# Fitting an antibody to a charged face of a DGC domain protein

How does an antibody grip a surface crowded with charged side chains? Water already serves those groups well, so a binder that covers them must offer hydrogen bonds or opposite charges in return, while fitting the hydrophobic patches between them. That is the problem posed by this site on a DGC domain protein from Acetobacterium.

Target sequence: MINNKIGIISCSGEECLGGTISRLAVRKMMEELKPGMVSTLCLPLFIAGDGGEREFAEKYPTIAVDGCSKCCAKRAIVKYSNQVAGSVDVTEIIGEDKALEKPLSTRHLTDEHHEYVNKTAAITCQIFDDILAKQ

Starting antibody Fv: VH: QVQLVQSGAEVKKPGSSVKVSCKASGYTFSLFYIHWVRQAPGQGLEWMGWIEVGDGETQYNEKFKGRVTITADKSTSTAYMELSSLRSEDTAVYYCARGKHTLWYWGQGTTVTVSS VL: DIQMTQSPSSLSASVGDRVTITCKASQNIINKLAWYQQKPGKAPKSLISSAVVLQSGVPSRFSGSGSGTDFTLTISSLQPEDFATYFCQQHYTEERTFGQGTKVEIK

Numbering runs sequentially along each chain, with no antibody scheme. Binder residues are marked heavy or light. All structures and effects on binding here are a model's predictions, presumably reasonable guesses, and none is measured.

At the start, heavy R98 forms salt bridges with target E96 and D97, and heavy E52 with target K70 and R75. Heavy T102 and light S49 hydrogen-bond to target E92, while heavy F32 and light V53 lie against target L100 and I93, respectively.

## Heavy Y33G, heavy E52D and light S50G

What happens if we remove side chains from CDR-H1 and CDR-L2 and shorten an acid in CDR-H2?

Result: Predicted affinity is much lower. Heavy Y33 only grazes target S69 and R75, as light S50 does target E92, but heavy E52 makes salt bridges. Aspartate may fall short of those partners, and the glycines may loosen their loops. The mutant has no reliable placement on the target, and the causes cannot be separated. We keep the starting design.

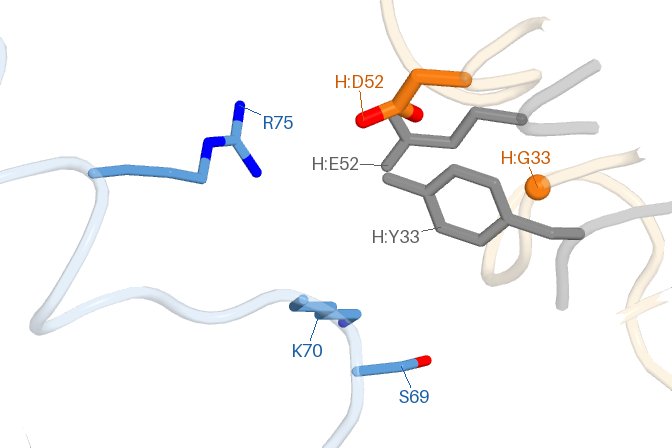
Heavy E52D and Y33G near target S69, K70 and R75, with old side chains gray, new ones orange and target residues blue. These views use one predicted model apiece and draw its polar contacts as dashes; a bond that most other predictions lack is treated as absent in the text.

## Heavy L31I, Y33R and E52S

Suppose CDR-H1 gains a branched isomer and a positive charge, while CDR-H2 loses its acid?

Result: Predicted binding is greatly reduced, and the model settles on no clear complex. Heavy L31 and Y33 originally touch the target lightly, both near S69. Serine cannot replace the salt bridges of heavy E52, and the new arginine could repel target R75, though no mutation is tested alone. All are dropped.

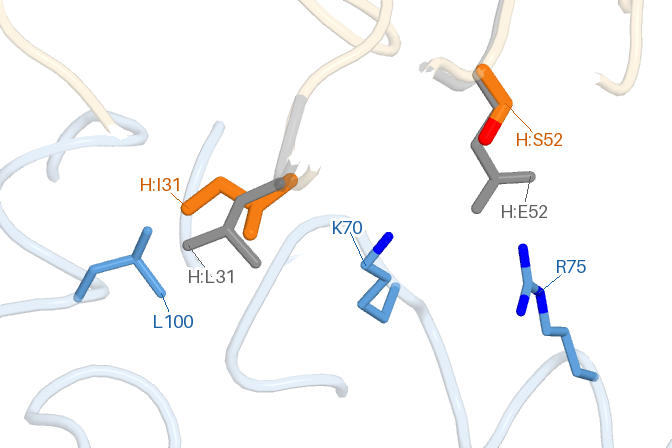
Heavy L31I and E52S, laid onto the earlier pose, near target K70, R75 and L100.

## Heavy S30T

Does an extra methyl group in CDR-H1 matter?

Result: Predicted binding is essentially unchanged. Serine and threonine both just brush target K70, so the methyl seems to have little to act on. The starting design stays.

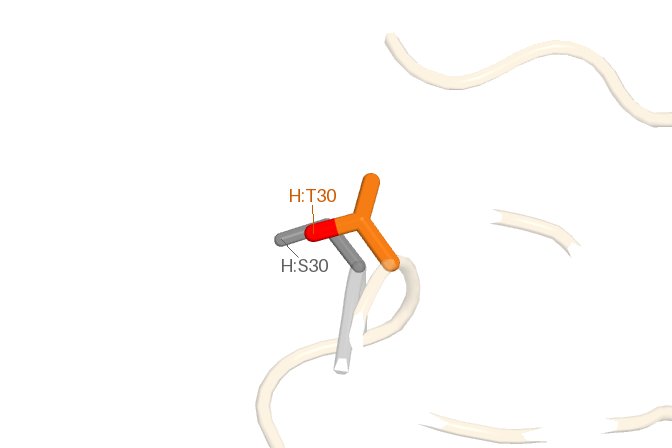
Heavy S30T, with no target residue close enough to be drawn.

## Heavy W104K

What if a CDR-H3 tryptophan becomes lysine?

Result: This design has far lower predicted affinity and is discarded. The tryptophan lies against target E92, G95 and E96. Lysine might seem suited to those glutamates, yet it yields no dependable pose. A broad ring probably covers this stretch of helix better than a thin, flexible chain.

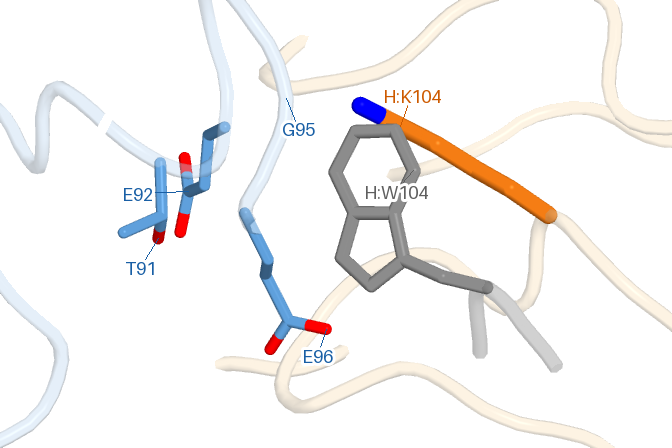
Heavy W104K beside target T91, E92, G95 and E96.

## Heavy Y105R

Next door, how does arginine fare in place of tyrosine?

Result: Predicted binding is sharply reduced. Heavy Y105 rests against target D97 and hydrogen-bonds to it. Arginine could in principle form a salt bridge, but the mutant's position is uncertain. Perhaps the ring supports CDR-H3, or a further positive charge is unwelcome where heavy R98 already pairs with D97. Tyrosine stays.

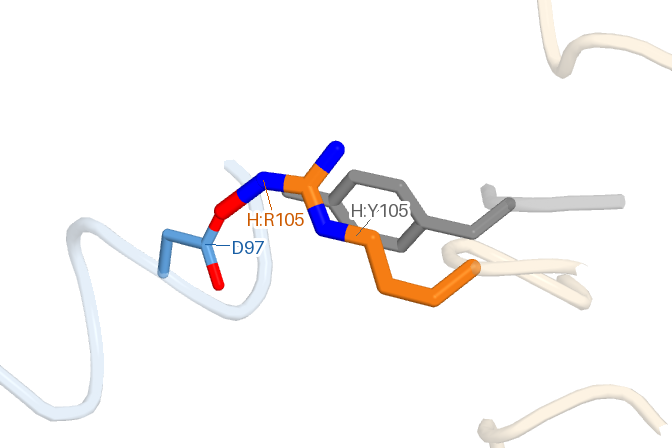
Heavy Y105R beside target D97.

## Heavy F32N

What follows from exchanging a CDR-H1 phenylalanine for a small amide?

Result: Predicted affinity is much lower, with no trustworthy pose. The phenylalanine contacts target E96 and L100. Asparagine is smaller and more polar, and probably cannot cover the leucine as a ring does. We retain phenylalanine.

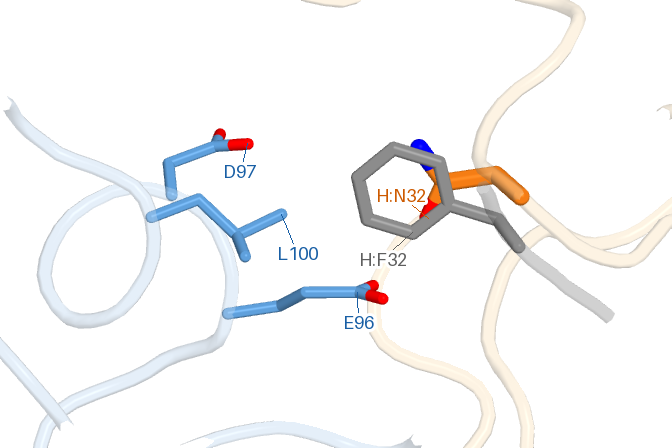
Heavy F32N near target E96, D97 and L100.

## Heavy F32Q, heavy Y105R and light H91D

And a longer amide there, together with arginine in CDR-H3 and an acid in CDR-L3?

Result: Again predicted binding is greatly reduced, and the complex is poorly defined. The rings facing target L100 and D97 are gone, and aspartate replaces a histidine that skims the negatively charged target E92. Heavy Y105R is damaging alone, so we learn little about the other mutations. None is kept.

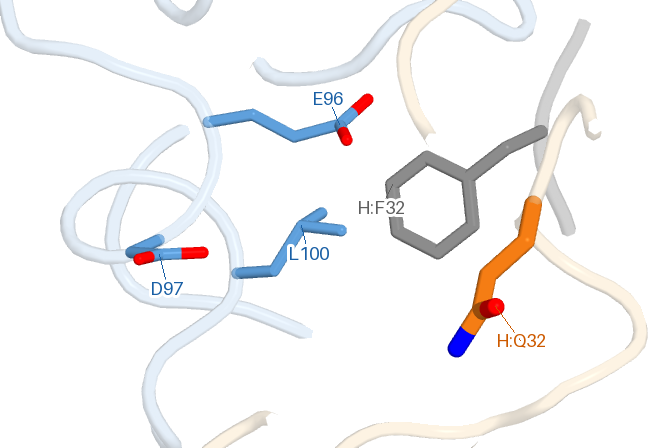
Heavy F32Q near target E96, D97 and L100.

## Heavy Y33F, light K32R and light V53L

What do conservative swaps in CDR-H1, CDR-L1 and CDR-L2 do together?

Result: Predicted affinity is far lower, and no convincing placement emerges. Heavy Y33 loses its hydroxyl near target S69 and R75. Light K32, which hydrogen-bonds to the backbone of target S87, grows bulkier, as does light V53 against target I93. Crowding is possible, but the contacts do not identify a cause. The starting design remains the best design so far.

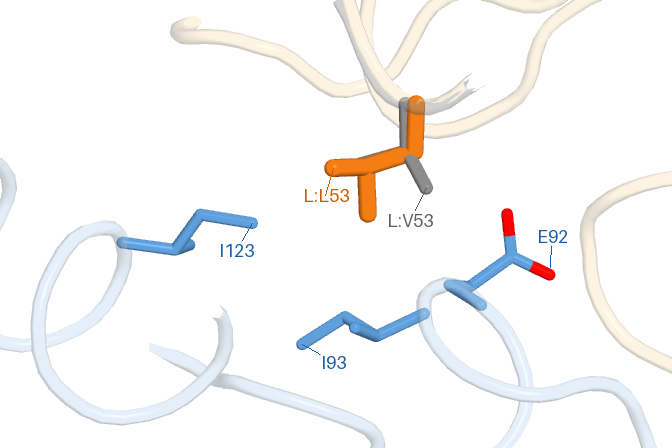
Light V53L, laid onto the earlier pose, near target E92, I93 and I123.

## Light S49T

How does an added methyl fare in the framework just before CDR-L2?

Result: Predicted binding is strongly reduced. Light S49 sits against target E92 and hydrogen-bonds to its backbone. Threonine keeps the hydroxyl but gives no reliable pose, suggesting too little room for its branch. Unlike heavy S30, this serine is in close contact, and we keep it.

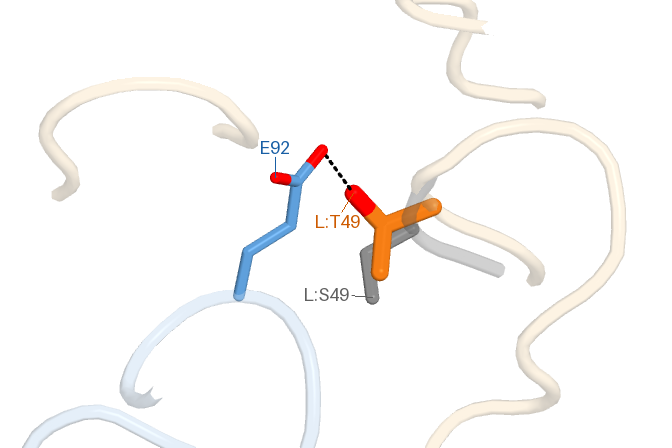
Light S49T beside target E92.

## Heavy Y105Q

What about a neutral amide at this CDR-H3 position?

Result: Much lower predicted affinity rules this design out. Glutamine could donate a hydrogen bond to target D97, as tyrosine does, yet the model cannot place the mutant with confidence. Since charged and neutral replacements fare alike, loss of the ring is the simpler explanation.

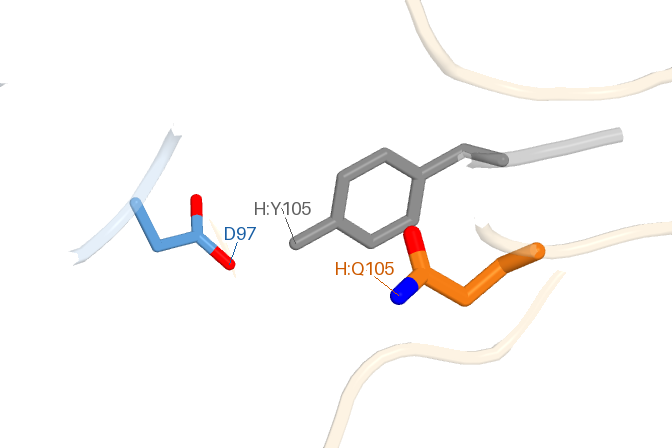
Heavy Y105Q beside target D97.

## Light V52I

What does one more carbon do in CDR-L2?

Result: Predicted affinity is higher. Valine makes no consistent target contact, whereas isoleucine reaches target I123. The longer side chain probably buries more hydrophobic surface, outweighing the loss of contact between heavy W104 and target G95. This becomes the best design so far.

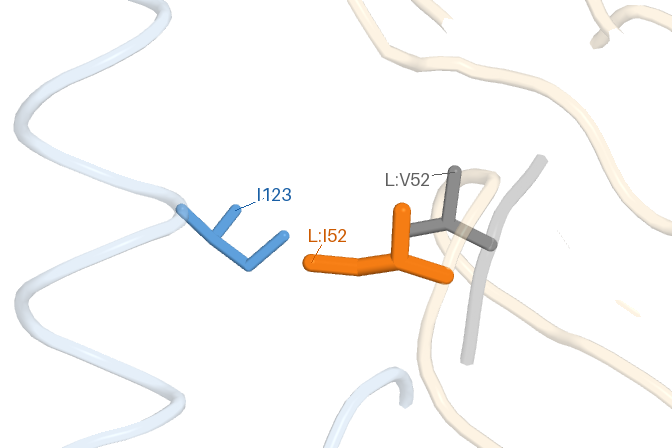
Light V52I beside target I123.

## Light K32L

With light V52I in place, what if a CDR-L1 lysine becomes leucine?

Result: Predicted binding is improved. Leucine gives up the hydrogen bond to the backbone of target S87 and only grazes S87 and K74. However, light N31 now bonds to that backbone, light I30 settles against target G86, and the salt bridge from heavy E52 to target K70 shows up as a gain. Heavy H101 loses its packing against target D89, and heavy Y105 its hydrogen bond to target D97.

Removing a positive charge near target K74 may let the loop sit better. The mutation is carried forward.

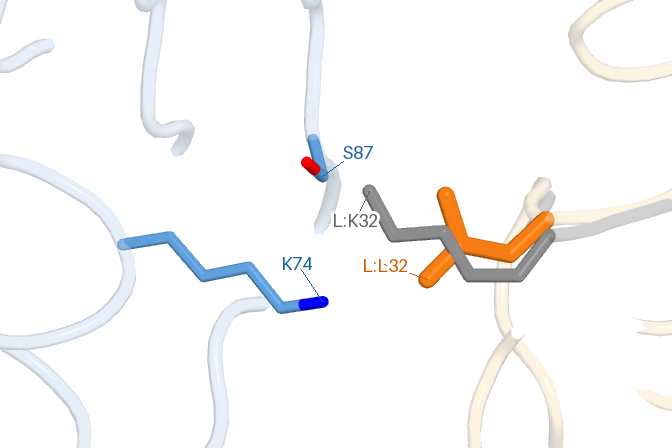
Light K32L near target K74 and S87, with the old binder laid onto the new pose.

## Heavy F32H

How does a polar ring compare with phenylalanine in CDR-H1?

Result: Predicted binding is about the same. Histidine trades packing against target E96 and L100 for a hydrogen bond to E96. Set beside asparagine's result, this suggests that a ring matters here and can be somewhat polar. The best design so far keeps phenylalanine.

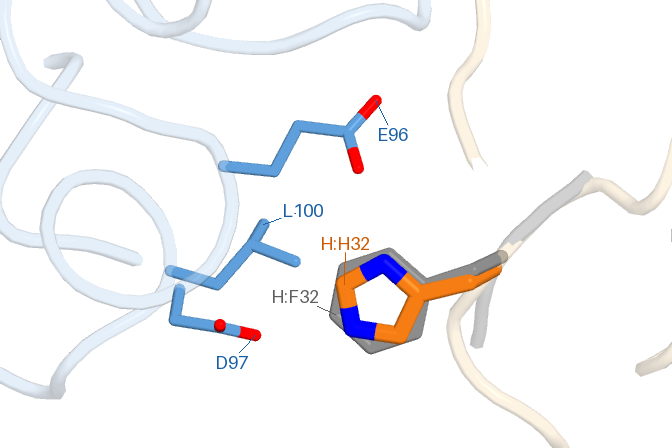
Heavy F32H near target E96, D97 and L100.

## Heavy S30T, heavy W104F and light Y92F

What comes of adding a methyl in CDR-H1, shrinking a CDR-H3 ring and removing a CDR-L3 hydroxyl?

Result: Predicted affinity is higher, and all three mutations are kept. Heavy position 30 has no consistent contact before or after. Heavy F104 still covers target E92 and E96, though not G95, while light F92 packs against target Q83 where tyrosine made a hydrogen bond. Threonine made no difference alone earlier, so the aromatic swaps are likelier contributors, but neither is isolated.

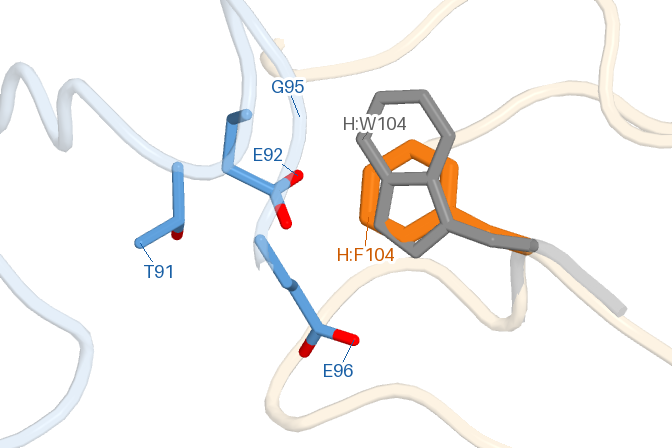
Heavy W104F beside target T91, E92, G95 and E96.

## The resulting antibody

The best design overall carries heavy S30T and W104F with light K32L, V52I and Y92F. Its predicted affinity is far higher than at the start, and its interface is modelled with confidence.

Final sequence: VH: QVQLVQSGAEVKKPGSSVKVSCKASGYTFTLFYIHWVRQAPGQGLEWMGWIEVGDGETQYNEKFKGRVTITADKSTSTAYMELSSLRSEDTAVYYCARGKHTLFYWGQGTTVTVSS VL: DIQMTQSPSSLSASVGDRVTITCKASQNIINLLAWYQQKPGKAPKSLISSAIVLQSGVPSRFSGSGSGTDFTLTISSLQPEDFATYFCQQHFTEERTFGQGTKVEIK

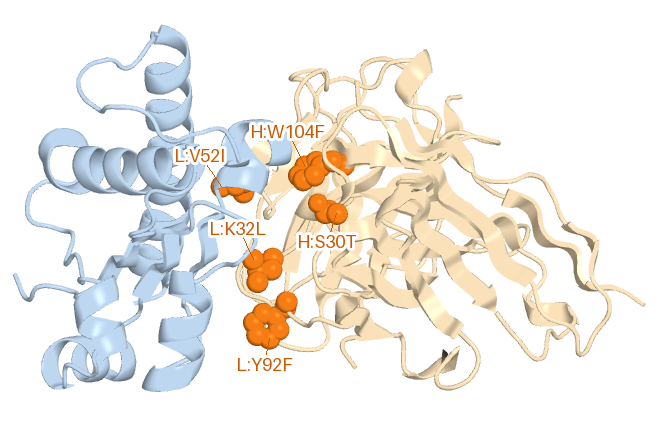
The final complex, with the target pale blue, the binder pale orange and side chains that differ from the start as orange spheres.

## What this target wants

The predictions favor a polar core around the target's acids. Heavy R98 pairs with target E96 and D97, heavy H101 hydrogen-bonds to target D89, and heavy T102 and a small, unbranched light S49 bond to target E92. Heavy K100 bonds to the backbone of target S69, and heavy E52 pairs with target K70. Most of these roles rest on modelled contacts rather than individual mutations.

Around that core, the predictions favor rings at heavy 32, 104 and 105, although the last may serve mainly to support its loop. They also favor aliphatic side chains at light 52 and 53 against target I123 and I93, and leucine over lysine at light 32, with light I30 and N31 meeting target A85 to S87.

They argue against trading those rings for amides or positive chains, even beside a target acid, and against adding a branch at light 49. Changes to heavy Y33 and E52 deserve caution too, though they appear only in combinations.